Nanobody substitutions against the primase subunit PriL

The target is the DNA primase large subunit PriL from Thermoplasma acidophilum.

Target sequence: MILPDRKQILDRELIRRIADTTISGSGHSDGLSEYASIRKAAFAFVESAVLGDQAYSPIENAELAFIVWILAALDENIITARTIIKARDTVEKQLRLVEHYEDLEEFGSRLGIEISVFGEQIGKDHLYRIGVADFATYASRVTGSKYRLSNQIVREGYVYVDEDVMAKVLREAFVSFMFDTLDQIRKEDAIETIKSVLDDLEKIRESYRKAHNVRMIAGKGDASMFPPCMKEIIKNLESGVNVSHMGRLALASFLHKAGYSEDEIVPYFRNAPDFDENITRYQIKHISGEISGTEYTPPKCETMRSNHLCYMDDDPLCHREWMKHPLTYYEVKRRNRKIR

Starting nanobody, numbered sequentially along the chain: QLQLQESGPGLVKPSETLSLTCTVSGGSISSGGYYWGWIRQPPGKGLEWIGHIYHAGGTRYNPSLENRVTISVDTSKNQFSLKLSSVTAADTAVYYCARETYMGFFDSRGQGTLVTVSS

Co-folded model of the target and the binder:
């Protein structure tokens, strides 16, 4: 289980030893073999995040520490974001599997969150309590009415929550922990510390470019062919319902990859509560790579689900075993329109 | 509900330093997970990203401006600030402060303040 430890993450000499380890001979019981395994797992984790989520792949504190230094040296916003989201989702799964309540309290303590497991149940499934200030800070980042303070049991400065709400609050606090820790590492120091593996960093950049250099879909379809997830985001934007940043990014990048121009994408956001046309156009240029140099793609279906953006319901195409991406849904619908 | 408010002089003389402050209410700068940024729009032109700061002090600047820009934060006042040195008429613009997600998107912004660089 990951137990956040900023001191270990910032231990530059430990990170240098992990980076500099060479495998020579068959010393599988020495510290050199352990450090080589940590480094390999850290790079594999970052690569899997870049390539778009794989099956649950647990990591330990030492791997997480090296991952942070990889991210600091790469200094690529989208790689950092995808990797931190994967780590967030890994932590959430670990939190749901914890059998010893002391580990949950330790996890919260290391993040500076007032959380406790309550010995006496309040409500049917409300075994956890969180300080109201911490809940308000982190639950606001989770999409859905279930996570609003107004929908919680609140007593004497505490919010009483079920396992789902507890895990979501703690995962968002973990994201803040990751960014706080990453900010303490200067890029120049990261590059110097892990300089023996800089070629492996460039392989990660290439893996991102290769995986996300998706061809523009030849010809546009229409909105009837959009996956249910994109239709629901559009519906919410049109009705003035708040849509998360992941939801807005997912829709904008989907429309861009579906062949929509900036002028065609902007109207989808016009009814958003805080719509500003100039800011929206800037953000679309950022997604398209015009400003950033890096194109964005919508998240895979697994990531859409983890962000509460999947609305597949009983859609037969979404339930196909091989359906893993909103763009794949759209392409299948476009092709099948001519057959049907 | 998070709110951002720009403040500072609307008129700055050429070669002087443009200085703006953004006051954040309805949320804490120090909670982490967000960047606090400045963007601007010159008359009749598109938006230009100036830079951002993390609450712990880490900054990133637009390379075209980085030798003239300083962004700072005061978490005790829940404020962050922009200084742009050696201004010219080209720096006349509407300046916005904004909260930037770690995905690079602005999820909140101020109303903007016009700063005119003129003798």
């Amino acid at each position: 289980m990951i137990l956040p430890d900023r001191k270990q993450i910032l231990d530059r000499e430990l990170i240098r030893r992990i980076a500099d380890t060479t495998i020579s001979g068959s010393g599988h019981s020495d510290g050199l073999s352990e450090y080589a395994s940590i480094r390999k797992a850290a790079f594999a984790f970052v690569e899997s995040a870049v390539l778009g989520d794989q099956a649950y792949s647990p990591i330990e504190n030492a791997e997480l520490a090296f991952i942070v230094w990889i991210l600091a040296a790469l200094d690529e916003n989208i790689i950092t974001a995808r990797t931190i989201i994967k780590a967030r989702d890994t932590v959430e799964k670990q939190l749901r599997l914890v059998e010893h309540y002391e580990d949950l309290e330790e996890f919260g303590s290391r993040l500076g969150i007032e959380i406790s497991v309550f010995g006496e149940q309040i409500g049917k499934d409300h075994l956890y309590r969180i300080g109201v200030a911490d809940f308000a800070t982190y639950a606001s980042r989770v999409t859905g009415s279930k996570y609003r303070l107004s929908n919680q049991i609140v007593r004497e400065g505490y919010v009483y929550v079920d396992e789902d709400v507890m895990a979501k609050v703690l995962r968002e606090a973990f994201v803040s922990f990751m960014f706080d820790t990453l900010d303490q590492i200067r890029k120049e120091d990261a590059i110097e510390t892990i300089k023996s593996v800089l070629d492996d960093l460039e392989k990660i950049r290439e893996s991102y470019r290769k995986a996300h250099n998706v061809r523009m879909i030849a010809g546009k379809g229409d909105a009837s062919m959009f996956p249910p997830c994109m239709k629901e985001i559009i519906k919410n934007l049109e009705s003035g319902v708040n849509v998360s940043h992941m939801g807005r990014l997912a829709l904008a990048s989907f429309l861009h990859k579906a062949g929509y121009s900036e002028d065609e994408i902007v109207p989808y956001f016009r009814n958003a509560p805080d719509f500003d046309e100039n800011i929206t156009r800037y953000q679309i240029k950022h997604i398209s790579g015009e400003i950033s140099g890096t194109e964005y793609t919508p998240p895979k279906c697994e990531t859409m689900r983890s962000n509460h953006l999947c609305y597949m319901d009983d859609d037969p195409l979404c339930h196909r075993e091989w359906m893993k991406h909103p763009l794949t849904y759209y392409e299948v619908k476009r092709r099948n329109r001519k057959i049907r | 509900q998070l709110q951002l408010q720009e403040s500072g002089p609307g008129l700055v003389k050429p070669s002087e330093t443009l200085s703006l402050t953004c006051t954040v209410s309805g949320g804490s700068i120090s909670s982490g997970g967000y960047y606090w940024g400045w963007i601007r729009q010159p008359p009749g032109k598109g938006l230009e990203w100036i830079g951002h700061i993390y609450h712990a002090g880490g900054t990133r600047y637009n390379p075209s401006l980085e030798n003239r820009v300083t962004i700072s934060v005061d978490t005790s006042k829940n404020q962050f600030s922009l200084k742009l040195s050696s201004v010219t008429a080209a720096d006349t613009a509407v300046y916005y402060c904004a909260r930037e997600t770690y995905m690079g998107f602005f999820d909140s912004r101020g109303q903007g303040t016009l700063v005119t660089v003129s003798s």

All structures and binding outcomes here are computed predictions, and none comes from an experiment.

Mutant 1. The starting nanobody serves as the template, the best design so far. Its CDR3 residue Y102 rests against target A81, I85, V175 and F179. What does the substitution Y102L do?

Result. The mutant ranks far worse, and no reliable bound pose emerges. Leucine is hydrophobic, but probably lacks the reach and flat face needed to cover this nonpolar, helical patch.

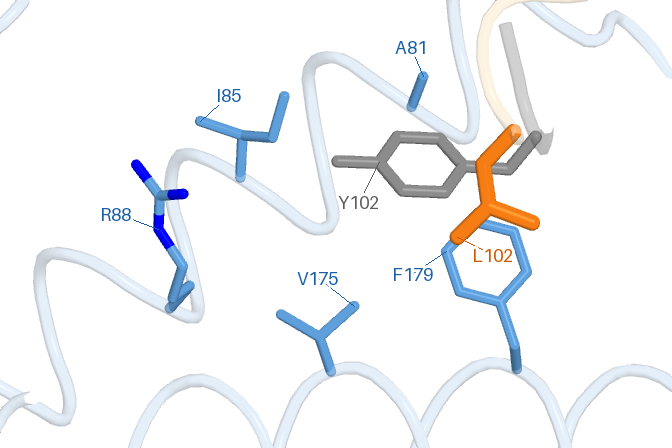
Y102L near target A81, I85, V175 and F179, with the old side chain gray, the new one orange and target residues blue. In every panel, a dashed line is a polar contact in that particular model; only those that persist from model to model count as bonds in the text.

Mutant 2. Also in CDR3, F105 lies against target L249, Q283 and I287. How does F105A compare with the template?

Result. Predicted affinity is much lower, and the binder's placement is uncertain. Cutting the ring back to a methyl group likely removes important packing between target helices.

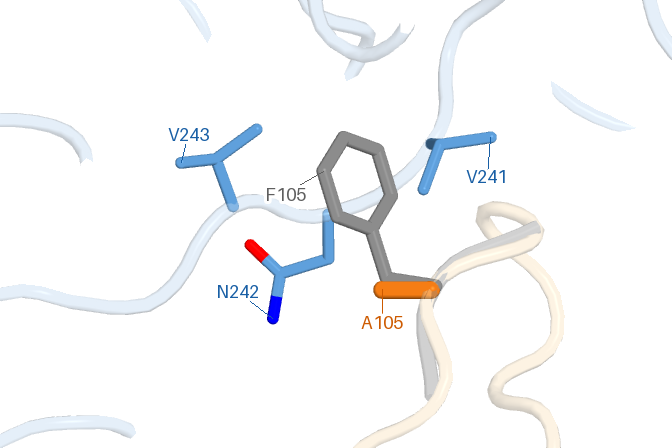
F105A near target V241, N242 and V243, with the old binder laid onto the new pose.

Mutant 3. F105Y adds a hydroxyl to the same ring that touches target L249, Q283 and I287. What follows?

Result. This is a far poorer predicted binder, without a dependable pose. The hydroxyl may crowd the site, or become buried without a hydrogen-bond partner.

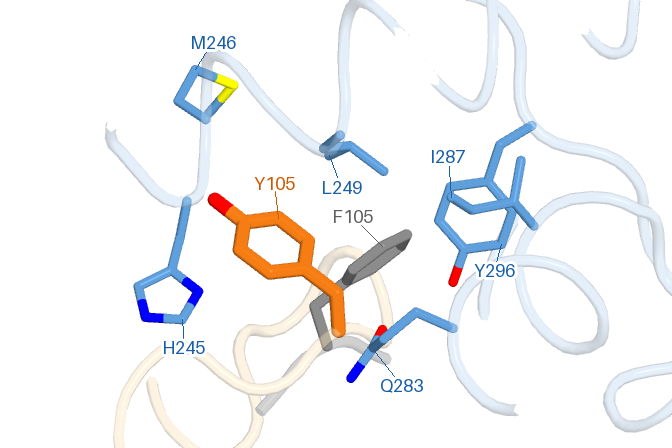
F105Y among target H245, L249, Q283, I287 and Y296.

Mutant 4. What if F105W puts an indole in place of the phenyl ring beside target L249, Q283 and I287?

Result. The modelled interface improves, and F105W joins the template. W105 contacts target H245, R248, L249, A252, F269 and Q283, although the backbone of binder S31 loses its hydrogen bond to target S176. The broader, mostly nonpolar ring seems to fill space that phenylalanine leaves open.

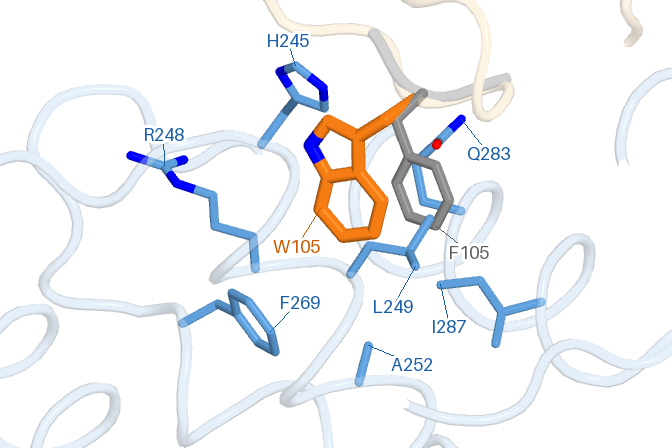
F105W among target H245, R248, L249, A252, F269 and Q283.

Mutant 5. Binder Y102 still covers target A81, I85, V175 and F179. How does Y102P fare?

Result. The predicted effect is strongly negative, and the complex cannot be modelled with confidence. As with leucine, losing the aromatic ring is a likely cause, and proline may also distort the CDR3 backbone.

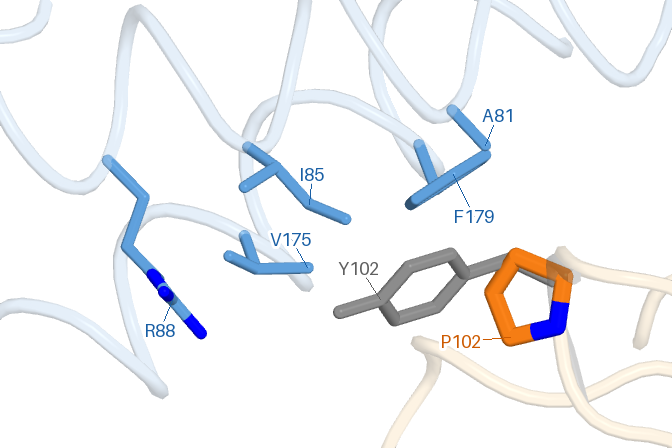
Y102P beside target A81, I85, V175 and F179.

Mutant 6. In CDR1, the backbone of G32 hydrogen-bonds to target R141 and S176. What happens with G32S?

Result. It ranks far below the template and has no trustworthy pose. Glycine allows close approaches and backbone angles that are difficult for other residues, and these bonds may depend on that freedom.

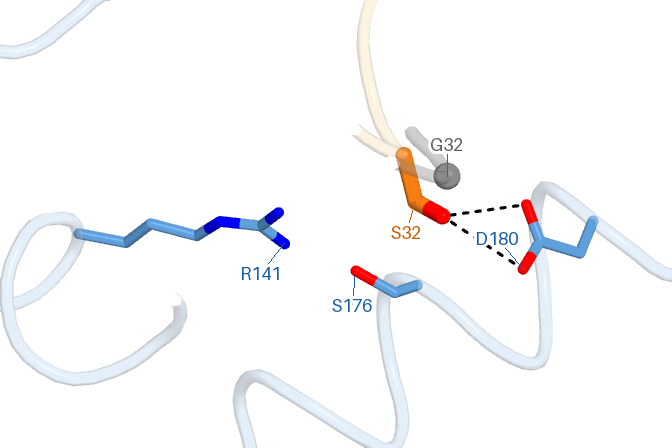
G32S near target R141, S176 and D180.

Mutant 7. In CDR2, the backbone of G58 hydrogen-bonds to target D183. What is the effect of G58R?

Result. Predicted affinity is higher, so G58R is carried forward with F105W. R58 forms a salt bridge with target D183, hydrogen-bonds to the target backbone at D183 and I185, and lies against D183 and R186. Binder Y34 also gains contact with target R141. The long, positive side chain probably helps by reaching both an acid and backbone carbonyls at a helix end.

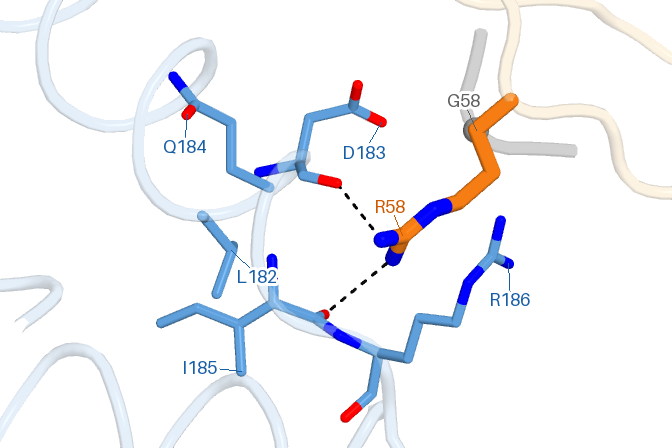
G58R alongside target D183, I185 and R186.

Mutant 8. Nearby in CDR2, A56 only grazes target D183. Where does A56V rank?

Result. It ranks far worse. V56 sits against target D183, and contacts shift elsewhere. Binder G32 and Y54 lose hydrogen bonds to target S176 and the D180 backbone, respectively, and binder Y34 leaves target R141. Meanwhile, binder S31 gains hydrogen bonds to target R141 and S176, as does binder G104 to target Q283. Nonpolar bulk against a carboxylate may be costly enough to unsettle the neighboring loops.

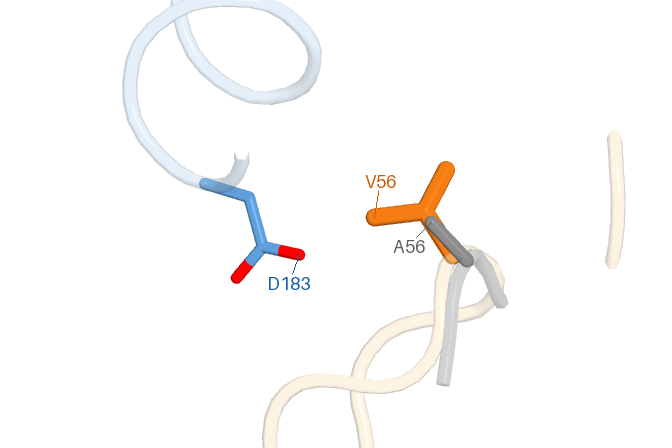
A56V next to target D183.

Mutant 9. G33 in CDR1 makes only light contact with target S176 and F179. What does G33T do?

Result. The modelled interface deteriorates sharply, leaving no credible pose. The light contacts do not explain this, though a branched residue may be incompatible with the loop's shape.

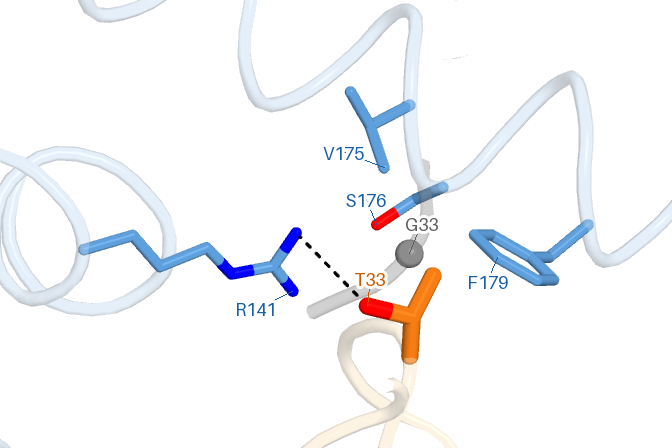
G33T near target R141, V175, S176 and F179.

Mutant 10. T101 in CDR3 leans on target H245. How does T101L compare?

Result. The mutant is a much poorer predicted binder, and its position on the target is unresolved. Leucine may be too large here, or the loop may rely on threonine's hydroxyl and branching.

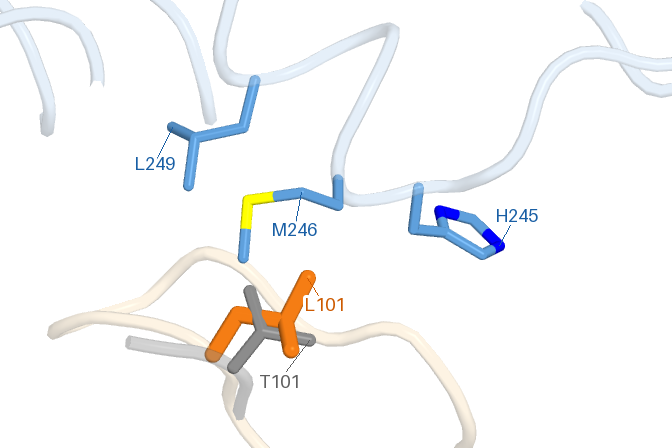
T101L near target H245, M246 and L249, with the old binder superposed on the new pose.

Mutant 11. The template still has A56 at the fringe of target D183. What comes of A56T?

Result. The predicted effect is positive, and A56T enters the template. T56 hydrogen-bonds to target D183. Threonine resembles valine in size and branching, so their opposite outcomes suggest that the hydroxyl matters, giving the acid a partner that a methyl group cannot.

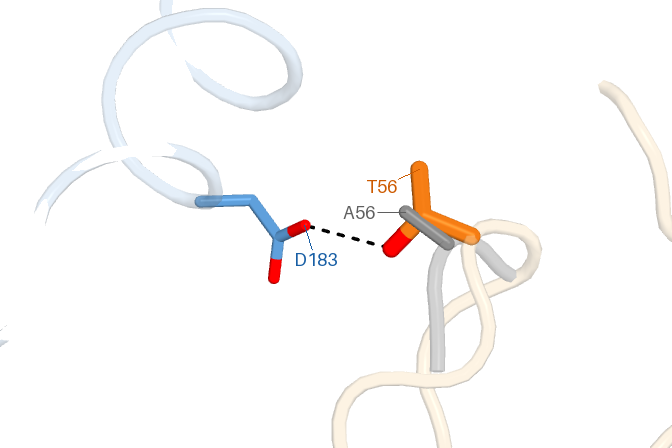
A56T next to target D183.

Mutant 12. Binder W105 now touches target H245, R248, L249, A252, Q283 and I287. How does W105H fare?

Result. Predicted affinity is far lower, with no well-defined pose. Histidine is aromatic but smaller and more polar. Together with the alanine and tyrosine mutants, this suggests a site that favors a broad, largely nonpolar ring.

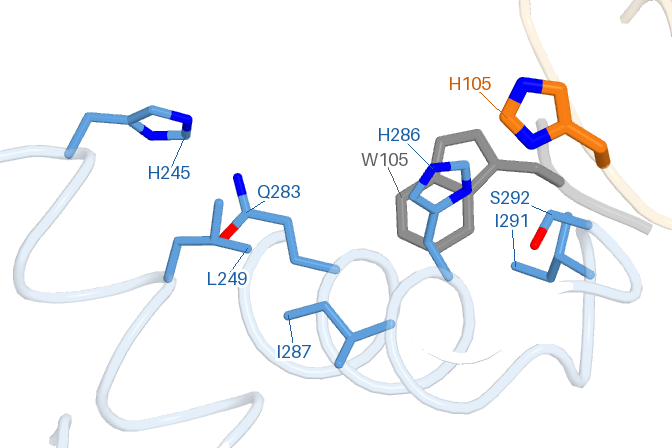
W105H among target H245, L249, Q283, H286 and I287.

Mutant 13. F106 in CDR3 rests on target Y282 and Q283, and its backbone hydrogen-bonds to the latter. What does F106H change?

Result. The modelled interface deteriorates greatly. H106 keeps the backbone bond but loses the packing, while binder Y102 parts from target V175 and binder W105 from target L249. Binder S31 gains a backbone bond to target S176, and binder M103 settles against target Y296. These gains apparently cannot replace the hydrophobic ring's contacts.

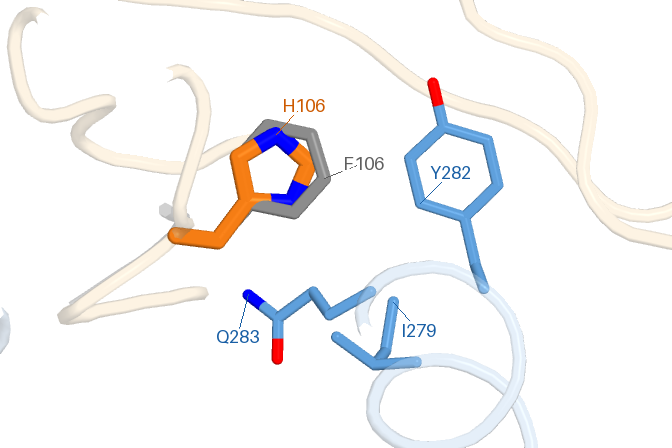
F106H beside target I279, Y282 and Q283.

Mutant 14. Y35 in CDR1 just brushes target F179. What is the effect of Y35V?

Result. The mutant ranks far worse and cannot be placed reliably, so the template stands. Direct contacts offer little explanation, but the tyrosine may support the nanobody's own loops.

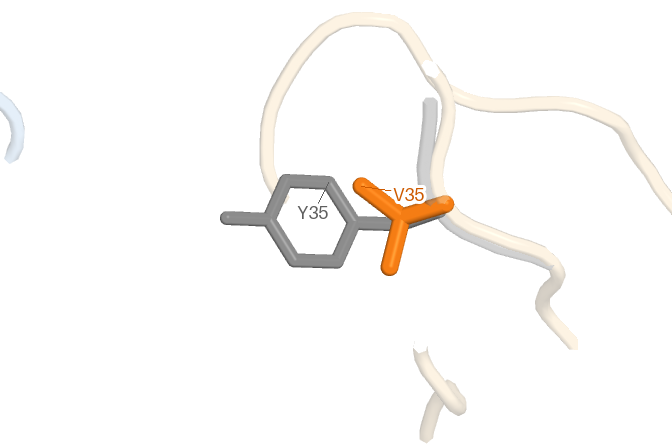
Y35V with the old binder laid onto the new pose and no target residue close enough to draw.

The best design overall is mutant 11, which carries A56T, G58R and F105W. It ranks far better than the starting nanobody, and its interface is predicted with confidence.

Final sequence: QLQLQESGPGLVKPSETLSLTCTVSGGSISSGGYYWGWIRQPPGKGLEWIGHIYHTGRTRYNPSLENRVTISVDTSKNQFSLKLSSVTAADTAVYYCARETYMGWFDSRGQGTLVTVSS

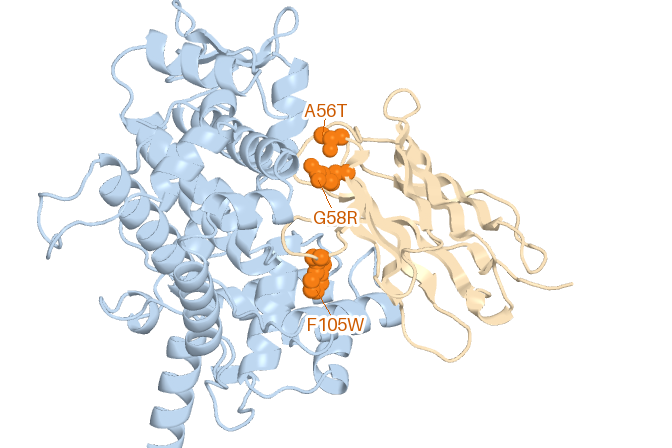
The final complex, with the target pale blue, the binder pale orange and the side chains of T56, R58 and W105 as orange spheres.

Against PriL, the predictions favor a CDR3 that presents large hydrophobic side chains to the target's helices. Binder Y102 covers the target patch around I85 and F179, W105 fits between target L249 and Q283, and F106 meets target Y282. Tryptophan is the best residue tried at binder position 105, and threonine is preferred to leucine at 101. Binder M103 and framework residues I39, Q41, L47 and R109 also make contacts, although no mutant tests their importance.

In CDR2, the predictions favor hydrogen-bond donors and positive charge facing the target's acids, notably T56 and R58 at target D183. The untested binder residues Y54 and H55 at target D180, and binder R60 at target D75, fit the same pattern. In CDR1, they favor keeping G32, G33 and Y35, even where direct contact is slight. They argue against shrinking the CDR3 aromatics, putting histidine at 105 or 106 or tyrosine at 105, and pressing purely nonpolar bulk against target D183.